Our target was a PemK family transcriptional regulator from the Parcubacteria group.

Its sequence was: MSFDFDNMYCGAIHRGDIILFFEDGKTQECPAVVVQDDALNQGLPTVICAKIEPYQKGDDVFVNEVLLPKEETGLGKDSICMLHKLETIERVQIVAKKAELPEETIQRIYHAVDITLGRFRDRV

The starting minibinder was: SEEEEFREAARLAEQRLARYLRENNVRSGREAGEYAEELAREYLRQYGLDDEVNVVRAMLALKGVWLDYRAEAAQ

A model of the two together, with the target as the first chain:
């Protein structure tokens, strides 16, 4: 993958950030939320994120998903964050940062991650 | 320290990139980015710091050189 300075976000990336990224070989911007811890955001050339899709009024929101109001994401429509669609992307694929989610929304996201990974079944 | 060596490598790459952009009248962020990557890897390698984390760090810094050049060229 070549670096293209016209399509590279160079600011800081933090846990709970709403970002847009390009997948390899595609021209469509993909929204996602950064779910990777900030120590790793600083120490890795990659970022773990969860994909976001538009929410249609009346859609079910499953326990492994989080509804994100447009006011929190800056994406123009209410959206669903799907924690079963985690992706590792290259840091340089990030083209924009749109927002920083509030802490309470980040906590709901991590609760949905725990559900996705079955972590509640691992408790002693 | 490794951080001081990183900053020196990045500074050298920045100076070389700035010269290249000016001398070649570069207008493409793709061309600038491709050459910047070559510079970052070369100067980081000279200090034994050319792991991918440091390459990404350097590329983020080198985009600043590109943006400054673009702003200057637009005047």
């Amino acid at each position: 993958m070549s670096f293209d300075f016209d399509n590279m976000y160079c600011g800081a990336i933090h846990r709970g950030d709403i970002i847009l990224f390009f997948e390899d070989g595609k021209t469509q911007e993909c929204p996602a939320v950064v779910v990777q811890d900030d120590a790793l955001n600083q120490g890795l050339p990659t970022v773990i994120c969860a994909k976001i899709e538009p929410y249609q009024k009346g859609d079910d929101v499953f326990v492994n998903e989080v509804l994100l109001p447009k006011e929190e994401t800056g994406l123009g429509k209410d959206s669903i964050c799907m924690l079963h669609k985690l992706e590792t992307i290259e840091r340089v694929q990030i083209v924009a940062k749109k927002a920083e989610l509030p802490e309470e929304t980040i906590q709901r996201i991590y609760h949905a991650v725990d559900i996705t990974l079955g972590r509640f079944r691992d408790r002693v | 320290s490794e951080e001081e060596e990183f900053r020196e490598a990045a500074r050298l790459a920045e100076q070389r990139l700035a010269r290249y952009l000016r001398e070649n009248n570069v207008r493409s962020g793709r061309e600038a980015g491709e050459y910047a990557e070559e510079l970052a890897r070369e100067y980081l390698r000279q200090y034994g710091l050319d792991d991918e984390v440091n390459v990404v760090r350097a590329m983020l810094a080198l985009k600043g050189v590109w943006l400054d050049y673009r702003a200057e060229a637009a005047q």

Nothing was measured at the bench; every structure and every effect on binding was a model's prediction.

We began with R70A, in the binder's third helix. The starting design, our first incumbent, could not be placed reliably on the target, so Arg70 had no known partner. As a variant of the incumbent, R70A was predicted to bind about equally well, and it was not kept. Ala70 made no lasting contact with the target.

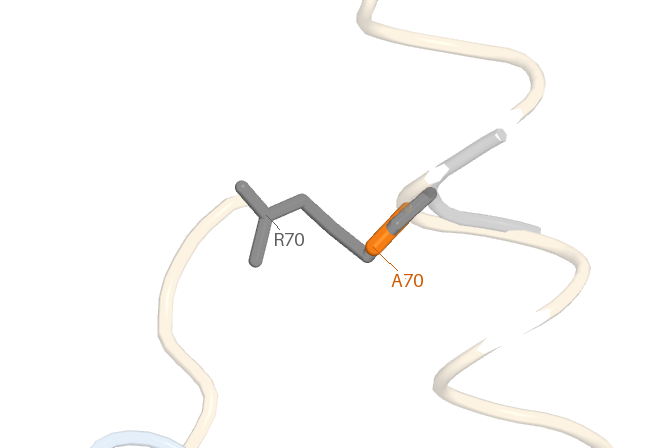
R70A is shown with the old side chain gray and the new one orange; target residues, blue in these close-ups, were too distant to draw here. In every panel, a dashed line is a polar contact in that particular model; the description keeps to bonds found in a majority of the models.

The next mutant paired E52Q with L60F, both in helix 3, where neither old residue had assignable contacts. Introduced into the binder, the pair compromised predicted affinity and was dropped. The mutant's placement was also uncertain, and neither swap could be blamed alone.

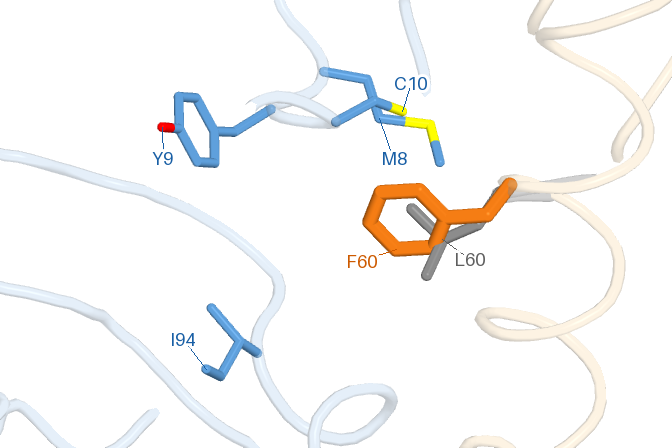
L60F is shown with target Met8, Tyr9, Cys10 and Ile94, the old binder overlaid on the new pose.

K63R exchanged one positive side chain for another in helix 3, with Lys63's partners still unknown. Predicted affinity was retained, so the incumbent stayed. No dependable complex emerged, but arginine's similar reach and charge may explain the tolerance.

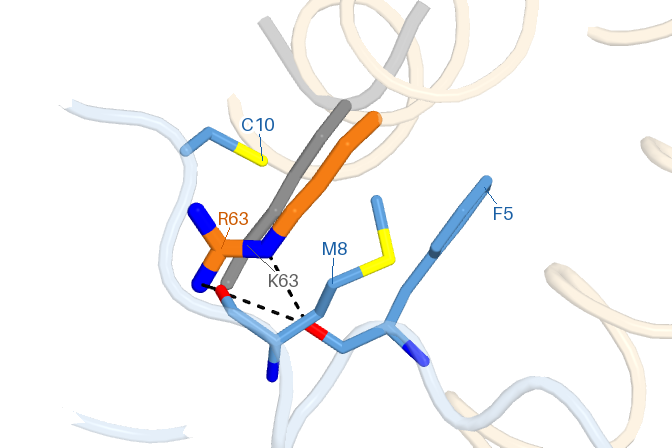
K63R is shown with target Phe5, Met8 and Cys10.

Over in helix 2, G29K put a long, charged side chain on a glycine whose contacts were unresolved. Judged against the incumbent, it diminished predicted binding. Perhaps the position had little room, though there was no trustworthy pose to check.

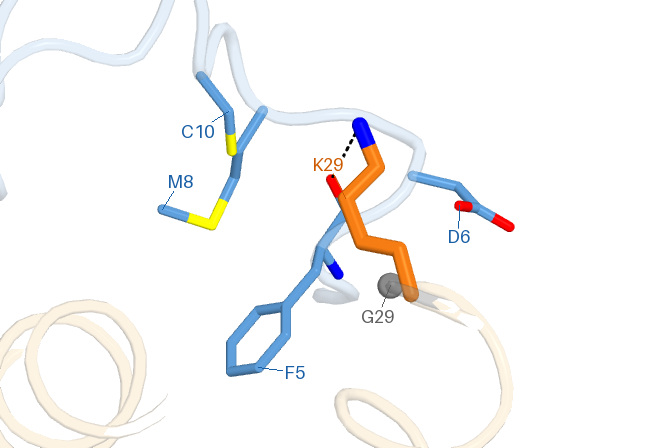
G29K is shown with target Phe5, Asp6, Met8 and Cys10.

E34T replaced a helix 2 glutamate, also without known partners, with a small neutral residue. This mutant was modelled as an equally effective binder and was set aside. Its docking remained unclear, but the charge seemed dispensable.

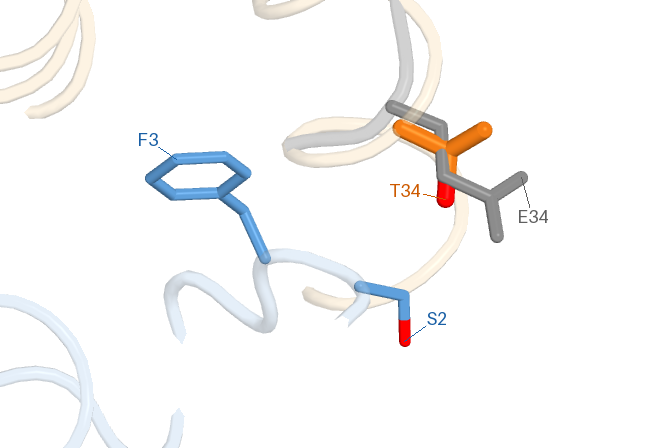
E34T is shown with target Ser2 and Phe3.

Further along that helix, Y47F removed the hydroxyl from Tyr47, whose contacts were likewise undefined. The swap conserved predicted affinity and was not adopted. The pose stayed unsettled, and the hydroxyl apparently mattered little.

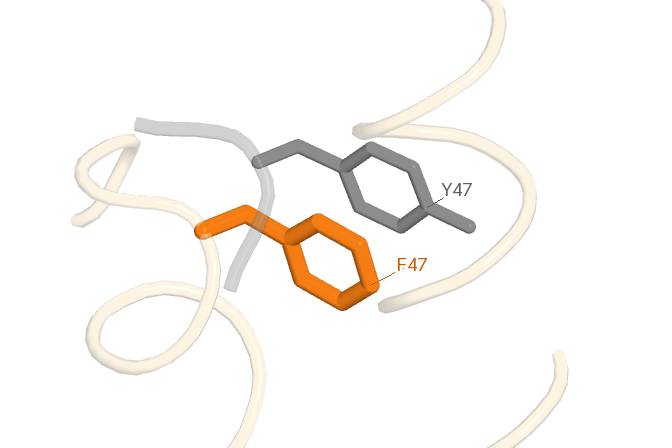
Y47F is shown with no target residue near enough to draw.

G29I returned to Gly29, still without an established partner, and supplied a branched hydrophobic side chain. Computed affinity was diminished versus the incumbent. Again there were no reliable contacts, but losses with both lysine and isoleucine suggested a need for glycine's small size or backbone freedom.

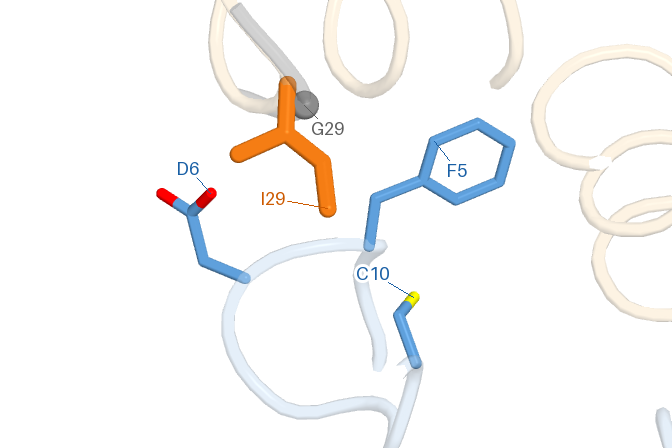
G29I is shown with target Phe5, Asp6 and Cys10.

Then A32R added a positive charge to helix 2 while K63A removed one from helix 3, at positions with no contacts yet defined. Against the incumbent, the pair conferred poorer predicted binding. Without a credible complex, the two effects could not be explained or separated.

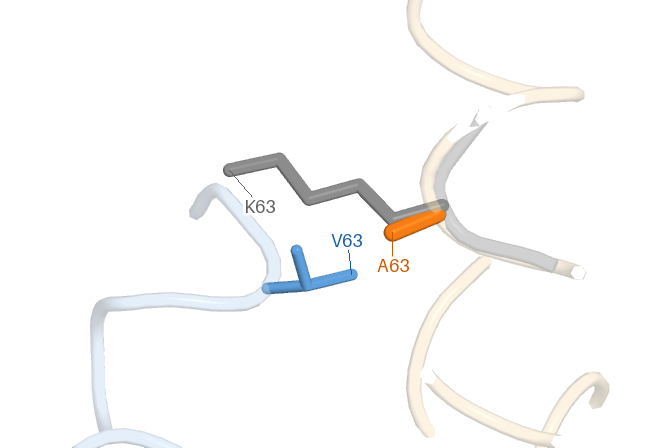
The binder's K63A is shown with the target's Val63.

V55F and L67M came together in helix 3, exchanging hydrophobic residues of unknown contacts for an aromatic ring and a flexible chain. This mutant was predicted to be a stronger binder and became the incumbent. Now the binder could be placed: Phe55 rested against target Phe3, and Met67 against target Cys10. Better nonpolar packing probably helped, although neither swap was tested alone.

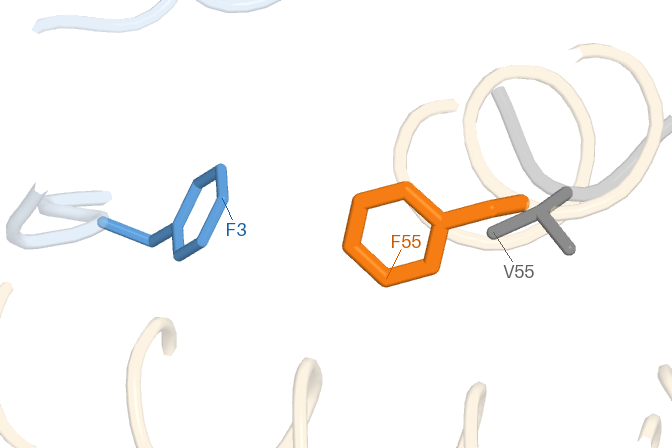
V55F is shown with target Phe3.

On that background came E37Q and L60R. Glu37, in helix 2, had lain against target Phe3, and Leu60, in helix 3, against target Cys10. Introduced together, the swaps severely compromised predicted affinity, and the binder no longer docked convincingly. Putting arginine's charge into a nonpolar contact was a plausible cause, but E37Q could have contributed.

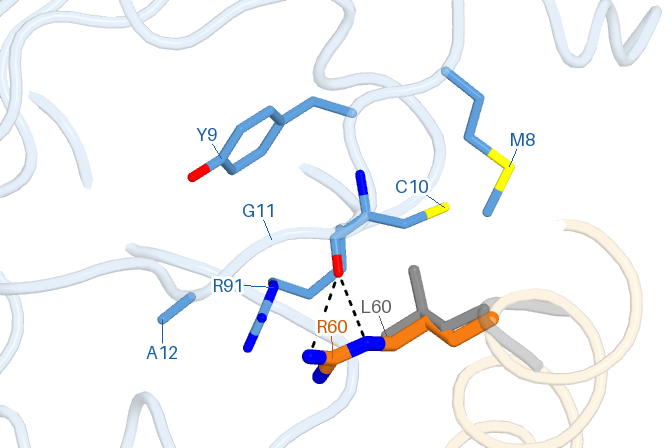
L60R is shown with target Met8, Tyr9, Cys10, Gly11, Ala12 and Arg91.

K63A was then tried alone. The binder's Lys63 had hydrogen-bonded to the backbone of target Phe5 and Met8, and lain against both residues and Cys10. Predicted affinity fell below the incumbent's. Ala63 still touched Phe5 and Met8, but the hydrogen bonds were gone and the binder shifted, gaining contacts with target Met1, Phe22 and Gly25 while losing others at Ser2, Phe3 and Pro45. Lysine's tip had probably helped hold it in position.

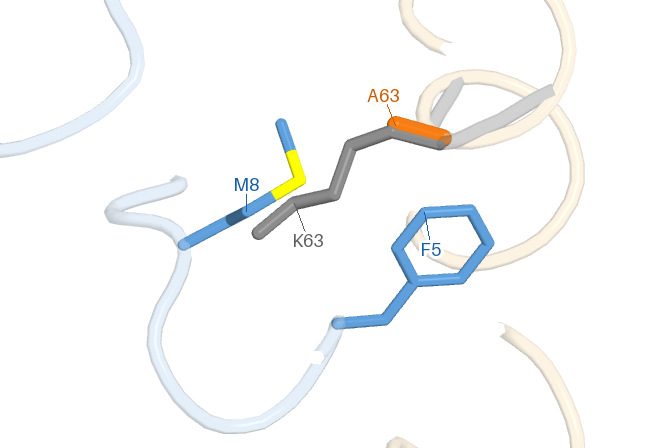
K63A is shown with target Phe5 and Met8, the old binder overlaid on the new pose.

E37D shortened the helix 2 glutamate that leaned on target Phe3, keeping its charge. Judged against the incumbent, it conferred no real change in predicted binding and was not carried forward. Asp37 still reached Phe3, which may be why length mattered little. Elsewhere, binder Glu52 came near the similarly charged target Glu90, with no evident net cost.

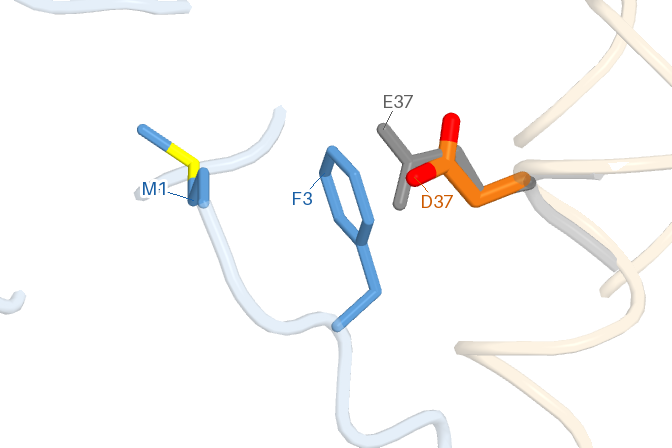
E37D is shown with target Met1 and Phe3.

Next was R70M in helix 3, where Arg70 now formed a salt bridge with target Asp6. The mutant was modelled as a stronger binder and took over as the incumbent. Met70 had no consistent partner, but the binder repositioned. Its Arg30 traded a hydrogen bond to target Ser2 for a backbone hydrogen bond to Asp6, its Ala32 met target Phe5, and its Glu52 met target Thr27, while contacts with target Pro45 disappeared. The benefit may have come from this new seating. Removing the arginine with R70A had been neutral, so either methionine itself or the changed background presumably mattered.

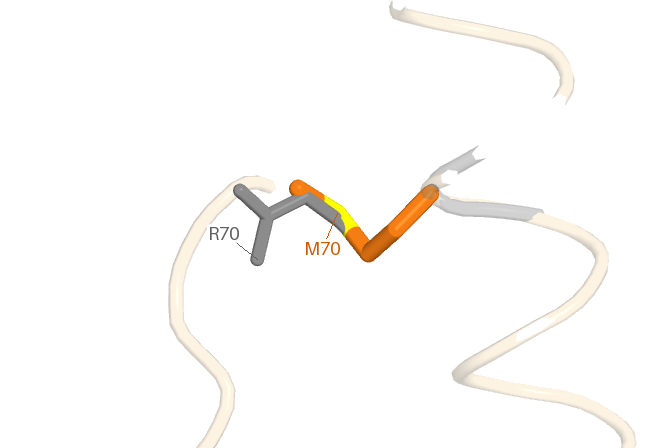
R70M is shown with the old binder overlaid on the new pose and no target residue within drawing range.

G33S added a small polar side chain in helix 2, where Gly33 had only grazed target Phe3 and Phe5. Introduced into the binder, it greatly improved predicted affinity and was kept. Ser33 hydrogen-bonded to the backbone of both phenylalanines and fitted against target Asp4 and Phe5. A loop often leaves backbone groups available, and a short hydroxyl seemed well suited to them, outweighing a lost backbone hydrogen bond between binder Gly29 and target Phe5.

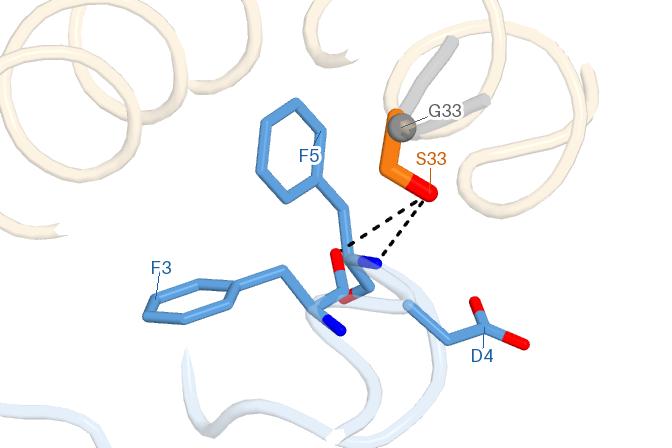
G33S is shown with target Phe3, Asp4 and Phe5.

S33Y and M59I changed that hydrogen-bonding serine together with helix 3's Met59, which had nestled against target Phe3 and Phe5. Predicted affinity was sharply diminished versus the incumbent. Tyr33 touched target Phe3, Asp4 and Phe5 without serine's hydrogen bonds, and Ile59 only brushed Phe5 and Met8. The binder's Gly29 regained its bond to Phe5, but its Phe55 and Val56 lost target Phe3, and its Glu52 lost target Thr27. Tyrosine's bulk, isoleucine's branching or both probably spoiled the fit.

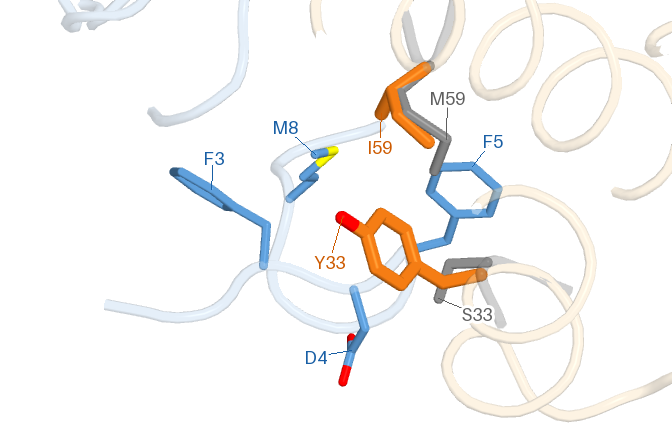
S33Y and M59I are shown with target Phe3, Asp4, Phe5 and Met8.

K63Q put a neutral amide at binder position 63. In this pose Lys63 had lain along target Phe5, Met8 and Val92 and hydrogen-bonded to the backbone of Val92 and Ile94, close to the positive Arg91. Judged against the incumbent, the swap conferred far weaker predicted binding. Gln63 kept only the contacts with Phe5 and Met8, while binder Glu52 and Met67 parted from target Thr27 and Arg91, respectively. Alongside the alanine and arginine results, this suggested that a long, positive hydrogen-bond donor was worth any nearby repulsion.

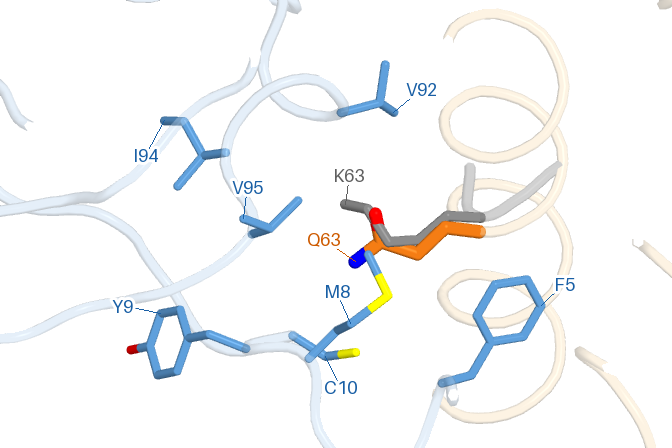
K63Q is shown with target residues including Phe5, Met8, Val92 and Ile94.

The best design overall thus carried G33S, V55F, L67M and R70M. It had a confidently modelled interface and was predicted to bind far better than the start.

Its sequence was: SEEEEFREAARLAEQRLARYLRENNVRSGREASEYAEELAREYLRQYGLDDEVNFVRAMLALKGVWMDYMAEAAQ

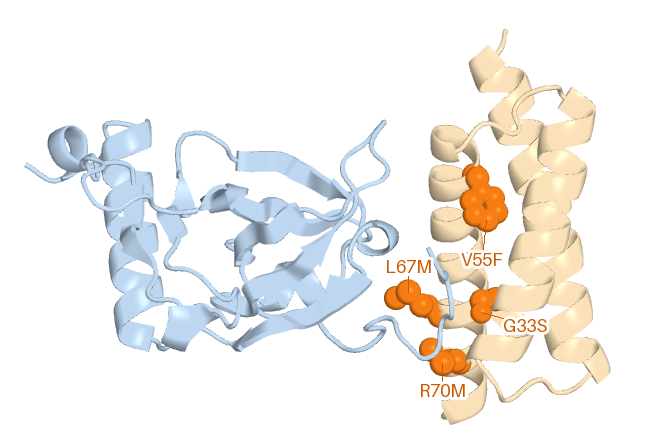
The whole final complex is shown with the target pale blue, the binder pale orange and the changed side chains as orange spheres.

So what did this target want from a binder? The predictions favored a largely nonpolar face around target Phe3 and Phe5. The binder's Phe55, Val56 and Met59 covered Phe3, while its Ala32, Ala36, Met59 and Trp66 surrounded Phe5. Binder Leu60 extended that face to target Phe22, Val92 and Gln93, and binder Met67 to target Cys10 and Arg91.

They also favored side chains that hydrogen-bonded to the backbone of the target's loop and neighboring helix: a small serine at binder position 33, and a long, positive lysine at 63. Glycine, whose backbone bonded to target Asp6, was preferred at 29, and methionine at 70 did better than a salt-bridging arginine, apparently indirectly. Modest swaps at 34, 37 and 47 made little difference.

The things to avoid, by these predictions, were large side chains at 29 and shorter, neutral ones at 63. Tyrosine at 33, isoleucine at 59, arginine at 32, and arginine or phenylalanine at 60 were also suspect, though each was seen only alongside another swap.